User: How can a small helical binder cover a site where exposed hydrophobic side chains lie among acidic ones, without burying those charges unpaired? The target is a bacterial protein of the polyketide cyclase / dehydrase and lipid transport family.

Target sequence: MRSRHVSVWIEAPPDAVYVFASDPGEWPRWAAGLAQGGLRLTAEGWIADSPMGIVRVSFTPANTHGVLDHVVELPSGERVYNPLRVVPAGENESRCEVVFTVRQRAGMTDEQFDADVAAVEADLERLRALLER

Starting binder: MYEDMTGEEIYDYLKENMTEEEMKEEVKELAKQLLKGGEYILEFLQYLIKNDPDTFWEVMRELYS

Predicted complex (target, then binder):
């Protein structure tokens, strides 16, 4: 079992990046899996479709530390914790780095894990492209 | 006070009651208070980045310049 910390440098202020990335309604614009799953808000919270059935996504409440950690609950009841952080960077903390920790779950092959890492890299690049206009 | 208003209501209020320059200064002051955890401020800025991105980016970049 292992993890990979995937990051992207964004040439934008950390608070501006947090304002955008903390809005779950905007996540389909950069997170391809949630876009395909039709992430939407319901009375039971945020949900999306997946090949395994409906998943629930629980987002960290609004905070002042750049924390975007979220939990995906699979139909099996398994909960997957996804660390995601906006970290101040650069001179006077005027830029930022966005860091996502991808974890290899039990039963996941190395090939499946590498594919997840690549997908997150692509997601973070889409996020950067949206914010660096 | 803004704390009972949605982000759209705050934006509409500013546009109806201020000049463009006054609105930019008010947005700047609200953005400075974001770190104090005002949820209405975050909701407003999320509305602003979506519906008036030029104002949003001008203000946020000035704050960090």
């Amino acid at each position: 079992m292992r993890s990979r910390h995937v990051s992207v440098w964004i040439e934008a202020p950390p608070d501006a990046v947090y304002v955008f990335a903390s809005d779950p309604g905007e996540w389909p614009r950069w997170a391809a899996g949630l876009a395909q799953g039709g992430l939407r808000l319901t009375a039971e919270g945020w949900i999306a479709d997946s090949p395994m059935g409906i998943v629930r996504v629980s987002f960290t409440p609004a905070n002042t530390h750049g924390v975007l950690d979220h939990v995906v609950e699979l139909p099996s009841g398994e909960r997957v914790y996804n660390p995601l952080r906006v970290v101040p960077a650069g001179e006077n903390e005027s830029r930022c780095e966005v860091v996502f920790t991808v974890r290899q779950r039990a039963g996941m092959t190395d090939e499946q894990f590498d594919a997840d890492v690549a997908a997150v890299e692509a997601d973070l690049e889409r996020l950067r492209a949206l914010l660096e206009r | 006070m803004y704390e009972d208003m949605t982000g759209e209501e705050i934006y509409d209020y500013l546009k109806e009651n201020m000049t463009e320059e006054e609105m930019k200064e008010e947005v700047k002051e609200l953005a400075k208070q974001l770190l104090k955890g005002g949820e209405y401020i975050l909701e407003f800025l999320q509305y602003l980045i979506k519906n008036d991105p030029d104002t949003f980016w001008e203000v946020m970049r000035e704050l960090y310049s």

Model: It has to match both shape and polarity. All structures and binding outcomes here come from computation, not experiment. Each variant mutates the parent sequence, the best binder so far.

User: What about G37->I, L42->S, L45->F and R61->M? In helix 3, L42 touches target Y18 and V19, and L45 touches V19. G37 and R61 only graze the target.

Model: This is a far poorer predicted binder, with no reliable placement. Losing hydrophobic cover at position 42 may contribute, but the four effects cannot be separated.

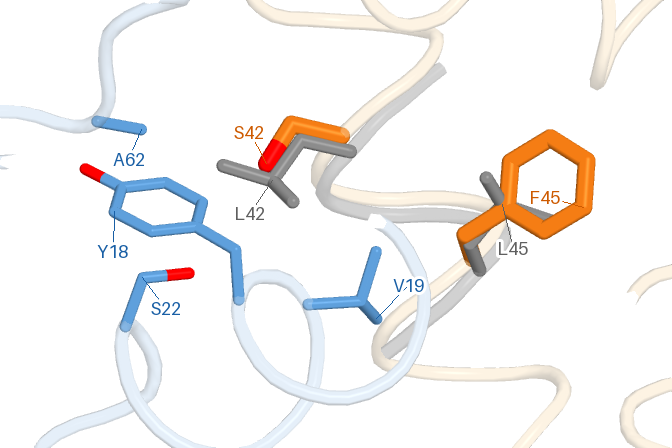
L42->S and L45->F near target Y18 and V19, with old side chains gray, new ones orange and target residues blue. These views use one predicted model apiece and draw its polar contacts as dashes; the discussion ignores those that don't recur across predictions.

User: And M23->F, V27->I, G37->N and W57->D? Only W57, in helix 4, has substantial contacts, with target A12, A16 and L131.

Model: Predicted binding is far weaker, and the binder's position is uncertain. A carboxylate facing that nonpolar patch is a plausible cause.

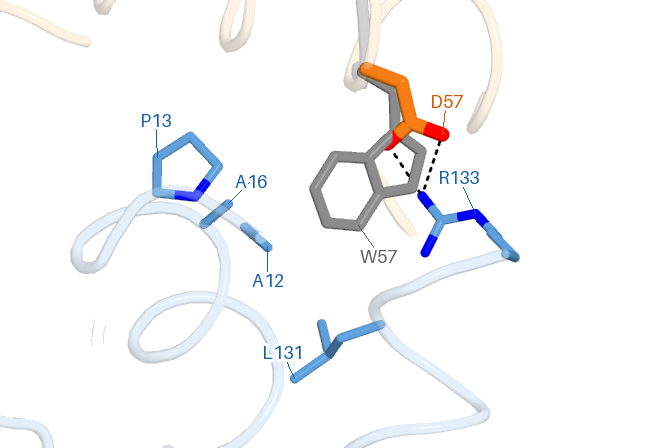
W57->D beside target A12, A16 and L131.

User: What if W57->M accompanies I49->L? I49, in helix 3, rests on target F20.

Model: The pair comes out far behind in the prediction. L49 still meets F20, but M57 only skims the tryptophan's patch. The missing ring, the altered branching at 49, or both may matter.

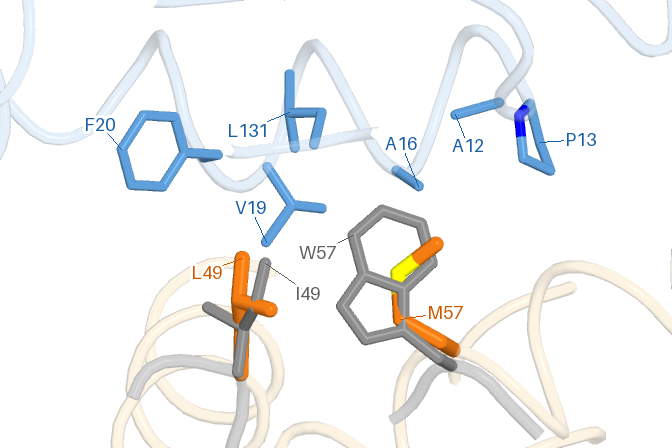
W57->M and I49->L near target A12, A16, F20 and L131.

User: What does Q46->Y do alone? This helix 3 glutamine lies against target V19 and D23 and hydrogen-bonds to S22.

Model: It is far inferior by the score and has no dependable pose. A slim amide probably fits this polar edge where a bulky ring cannot.

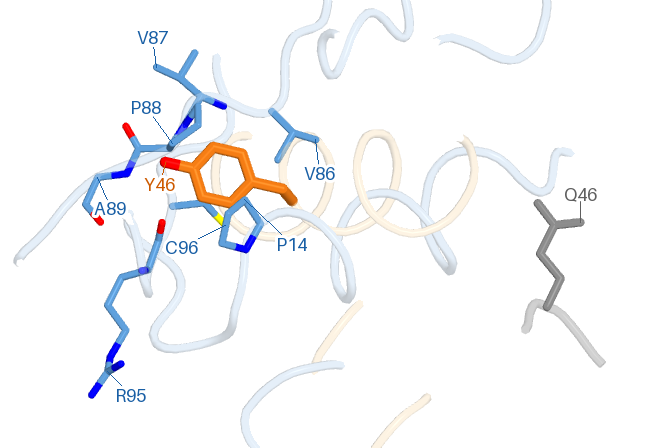
Q46->Y, overlaid on the parent's pose, with target P14, V86, P88 and R95.

User: How about L42->Q, K50->R, R61->H and Y64->F? L42 covers target Y18 and V19, K50 pairs with target E26, and R61 grazes target P13. Y64, in helix 4, contacts target P13, P14, D15 and S94, hydrogen-bonding to D15.

Model: Predicted binding is much weaker, with no trustworthy arrangement. Phenylalanine lacks the hydroxyl for that bond and glutamine makes a hydrophobic contact polar; either could be costly.

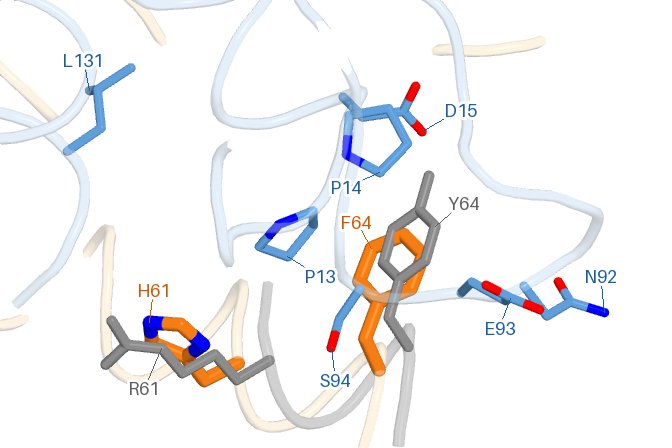
Y64->F and R61->H near target P13, D15 and S94.

User: What about E29->K, at a helix 2 position with no steady target contact?

Model: It is a better predicted binder and becomes the parent sequence. K29 makes no steady contact either, so contacts do not explain the gain. Less negative charge facing an acidic site might.

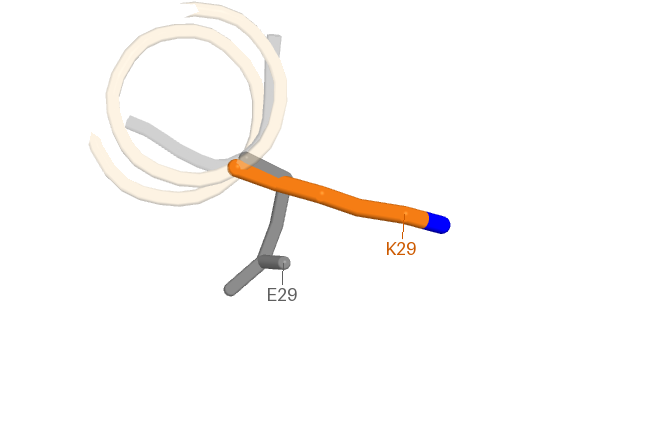
E29->K, with no target residue near enough to draw.

User: And L34->F with E39->T? L34, in helix 2, touches target D15; E39, in helix 3, has no steady partner.

Model: This variant comes out ahead in the prediction, and both mutations carry forward. F34 meets target Y18, and T39 brushes target A62. Aromatic packing and removing an acid could each help.

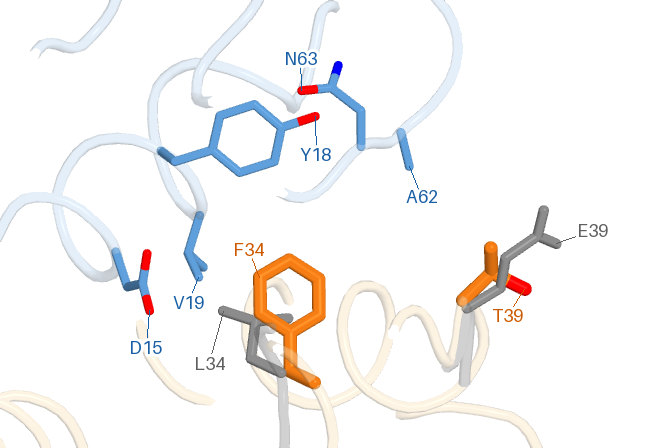
L34->F and E39->T near target D15, Y18 and A62.

User: What of T39->V, L45->Y, M60->F and R61->L? L45 touches target V19 and M60, in helix 4, touches target D15 and A16. The others make glancing contact.

Model: It is inferior by the score. Y45 and F60 keep those partners, V39 reaches target A62 and N63, and L61 reaches target P13, but F34 loses target Y18. The larger rings may shift how the binder sits.

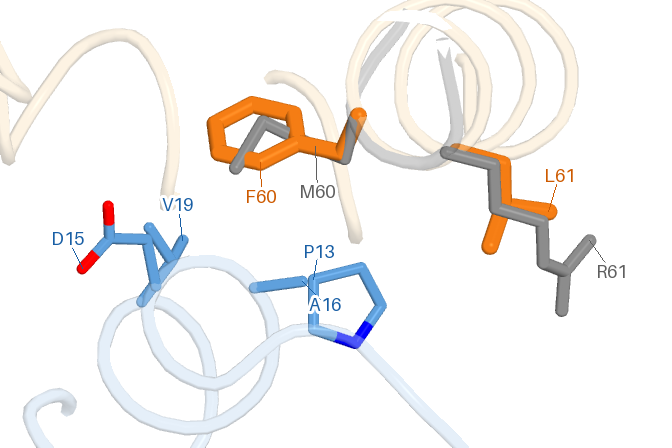
M60->F and R61->L near target P13, D15 and A16.

User: Suppose F34->W joins Q46->Y. F34 meets target Y18, while Q46 hydrogen-bonds to target S22 and the V19 backbone.

Model: Predicted binding is far weaker. W34 keeps Y18 and Y46 bonds to S22, but the V19 backbone bond disappears and L42 loses Y18. Given its effect alone, Y46 is the likelier cause.

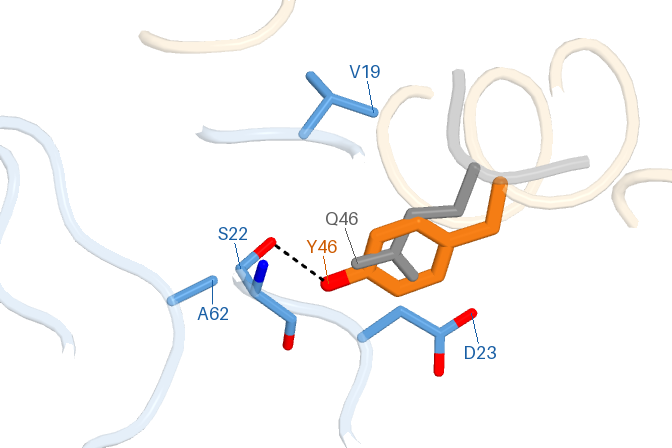
Q46->Y beside target V19, S22 and D23.

User: And Q46->R, I49->M, W57->F and Y64->K? The old residues' target partners include S22, F20, L131 and D15, respectively.

Model: The variant falls far behind in the prediction. R46 and M49 retain S22 and F20, F57 touches only target R133, and K64 moves to target N92 and E93. Losing the tyrosine's packing and hydrogen bond may contribute, though nothing isolates it.

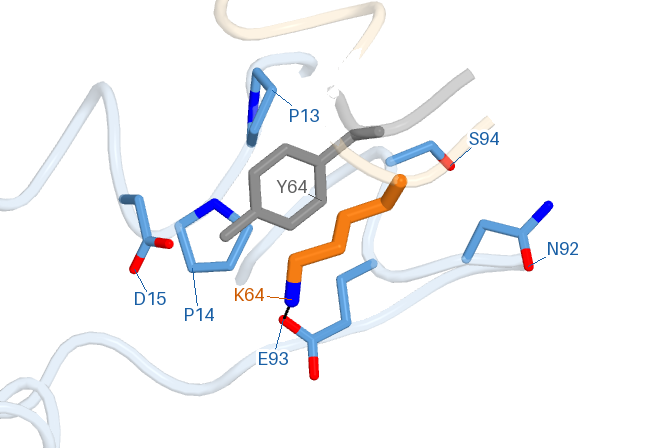
Y64->K with target P13, D15, N92 and E93.

User: What about D4->E, Q33->E, L35->A and R61->N? D4 and Q33 lack steady contacts, L35 in helix 2 touches target D15, and R61 grazes target P13.

Model: It is superior by the score, so all four enter the parent sequence. A35 only brushes the target, while T39 settles against target A62 and N63, and L42 gains A62. A smaller residue at 35 may let helix 3 approach that loop.

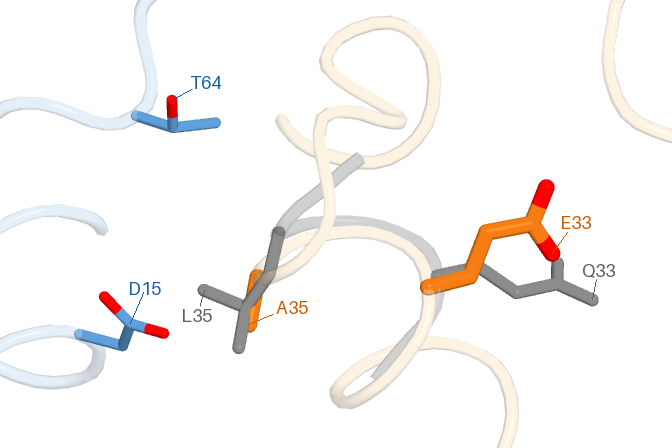
L35->A and Q33->E with target D15 and T64.

User: How do V27->T, G38->A, L45->F and I49->L fare? The first two positions have no steady contact; L45 and I49 cover target V19 and F20.

Model: They give a much poorer predicted binder. F45 and L49 keep their partners, but F34 loses target Y18 and W57 loses target R133. Reshaping the central side chains may disturb packing farther out.

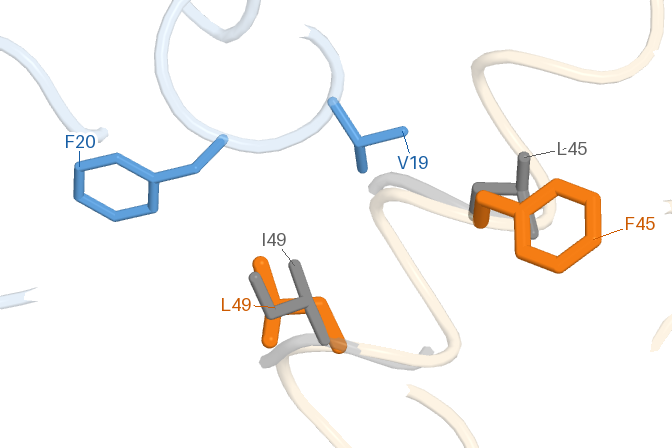
I49->L and L45->F against target V19 and F20.

User: And F34->I, L45->N, M60->L and N61->E? F34 meets target Y18, L45 target V19, and M60 target D15 and A16; N61 grazes target P13.

Model: Predicted binding is weaker. I34 shifts to D15 and V19, L60 to P13 and A16, and binder T39 and L42 lose the target loop around A62. Polar N45 remains against V19, probably an unfavorable match.

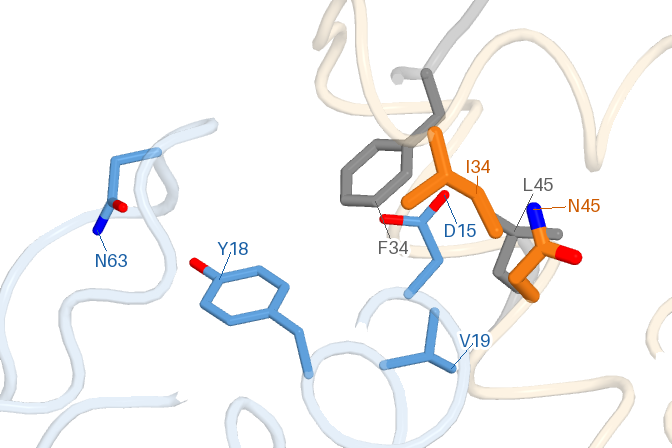
F34->I and L45->N near target D15, Y18 and V19.

User: What does W57->F do alone? W57 now touches target A12, A16, L131 and R133.

Model: It comes out about level in the prediction, and the parent sequence keeps W57. F57 retains only R133, so contacts do not explain the tolerance; an aromatic ring may suffice. This suggests the earlier loss involving F57 owes more to its companion mutations.

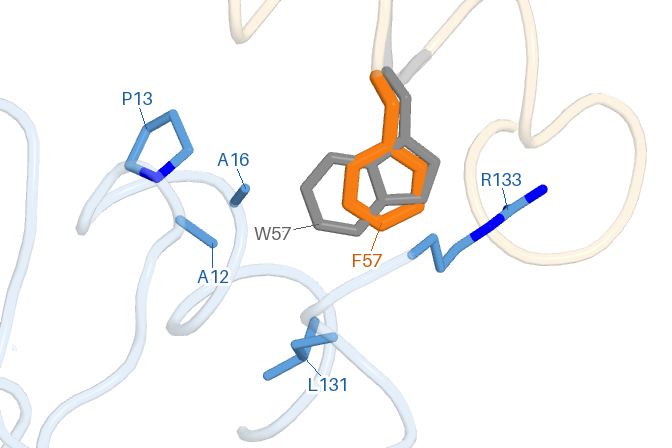
W57->F beside target A12, A16, L131 and R133.

User: What about A35->Y, T39->N, L42->I and I49->W? A35 brushes target D15 and T64, T39 and L42 share target A62, and I49 meets target F20.

Model: The variant is far inferior by the score. Y35 gains a hydrogen bond to D15 and W49 keeps F20, but N39 barely reaches A62, and I42 leaves target Y18 and V19. Lost hydrophobic packing may outweigh the new bond.

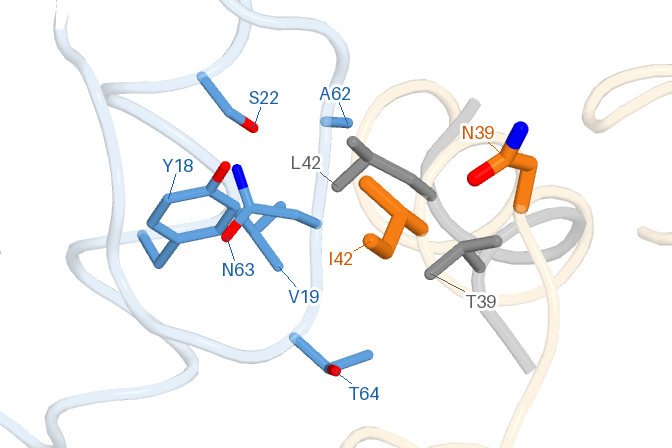
L42->I and T39->N near target Y18, V19, A62 and N63.

User: And L45->F with W57->M, where L45 covers target V19 and W57 the patch around target A16?

Model: This is a far poorer predicted binder. F45 keeps V19, while M57 scarcely reaches A16. That fits a preference for a ring at 57, although F45 could share the blame.

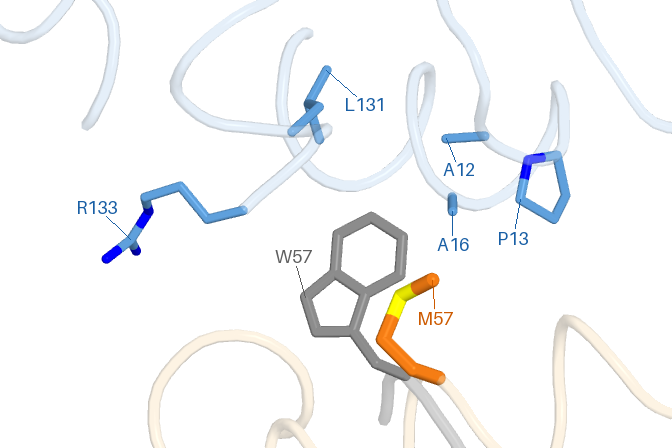
W57->M near target A12, A16, L131 and R133.

User: What about Q46->E and K50->L? Q46 bonds to target S22; K50 now forms a salt bridge with target D23 and touches E26.

Model: Predicted binding is far weaker, with no reliable pose. Adding an acid and removing a positive charge beside two target carboxylates probably creates repulsion.

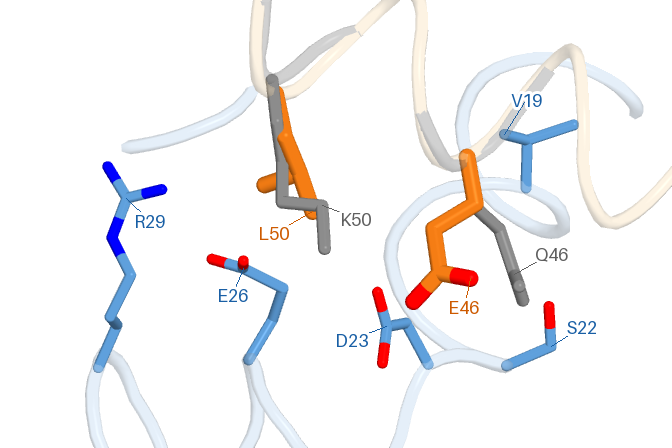
Q46->E and K50->L, overlaid on the parent's pose, near target S22, D23 and E26.

User: Which design is best overall?

Model: The one carrying D4->E, E29->K, Q33->E, L34->F, L35->A, E39->T and R61->N. It is a far better predicted binder than the start, with a confidently modelled interface.

Its sequence: MYEEMTGEEIYDYLKENMTEEEMKEEVKKLAKEFAKGGTYILEFLQYLIKNDPDTFWEVMNELYS

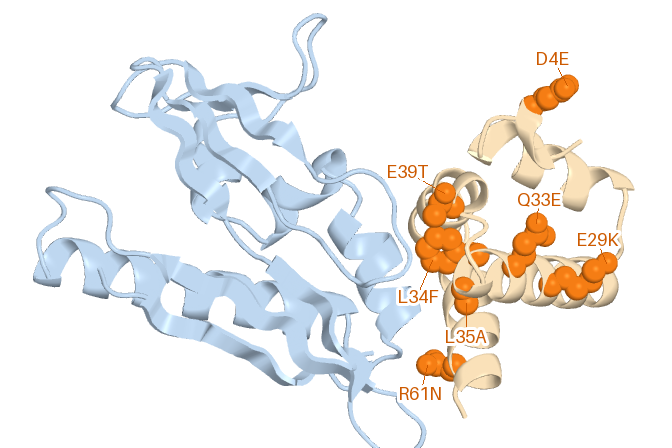
The final complex, with the target pale blue, the binder pale orange and changed side chains as orange spheres.

User: What does this target want from a binder?

Model: The predictions favor aliphatic L42, L45 and I49 over target Y18, V19 and F20, with binder F56 and M60 covering target A16 and an aromatic residue, tryptophan or phenylalanine, at 57. At the polar edges, they favor Q46 bonding to target S22, positive K50 near target D23 and E26, and Y64 bonding to target D15. Gains come with binder K29 and, in combinations, with F34 against target Y18, a small residue at 35, and T39 by the target loop.

They disfavor tyrosine at 46. On the less certain evidence of grouped mutations, they also disfavor rings at 45 or 49, polar residues at 42 or 45, altered branching at 42 or 49, nonaromatic residues at 57, replacing Y64, and making positions 46 and 50 more negative.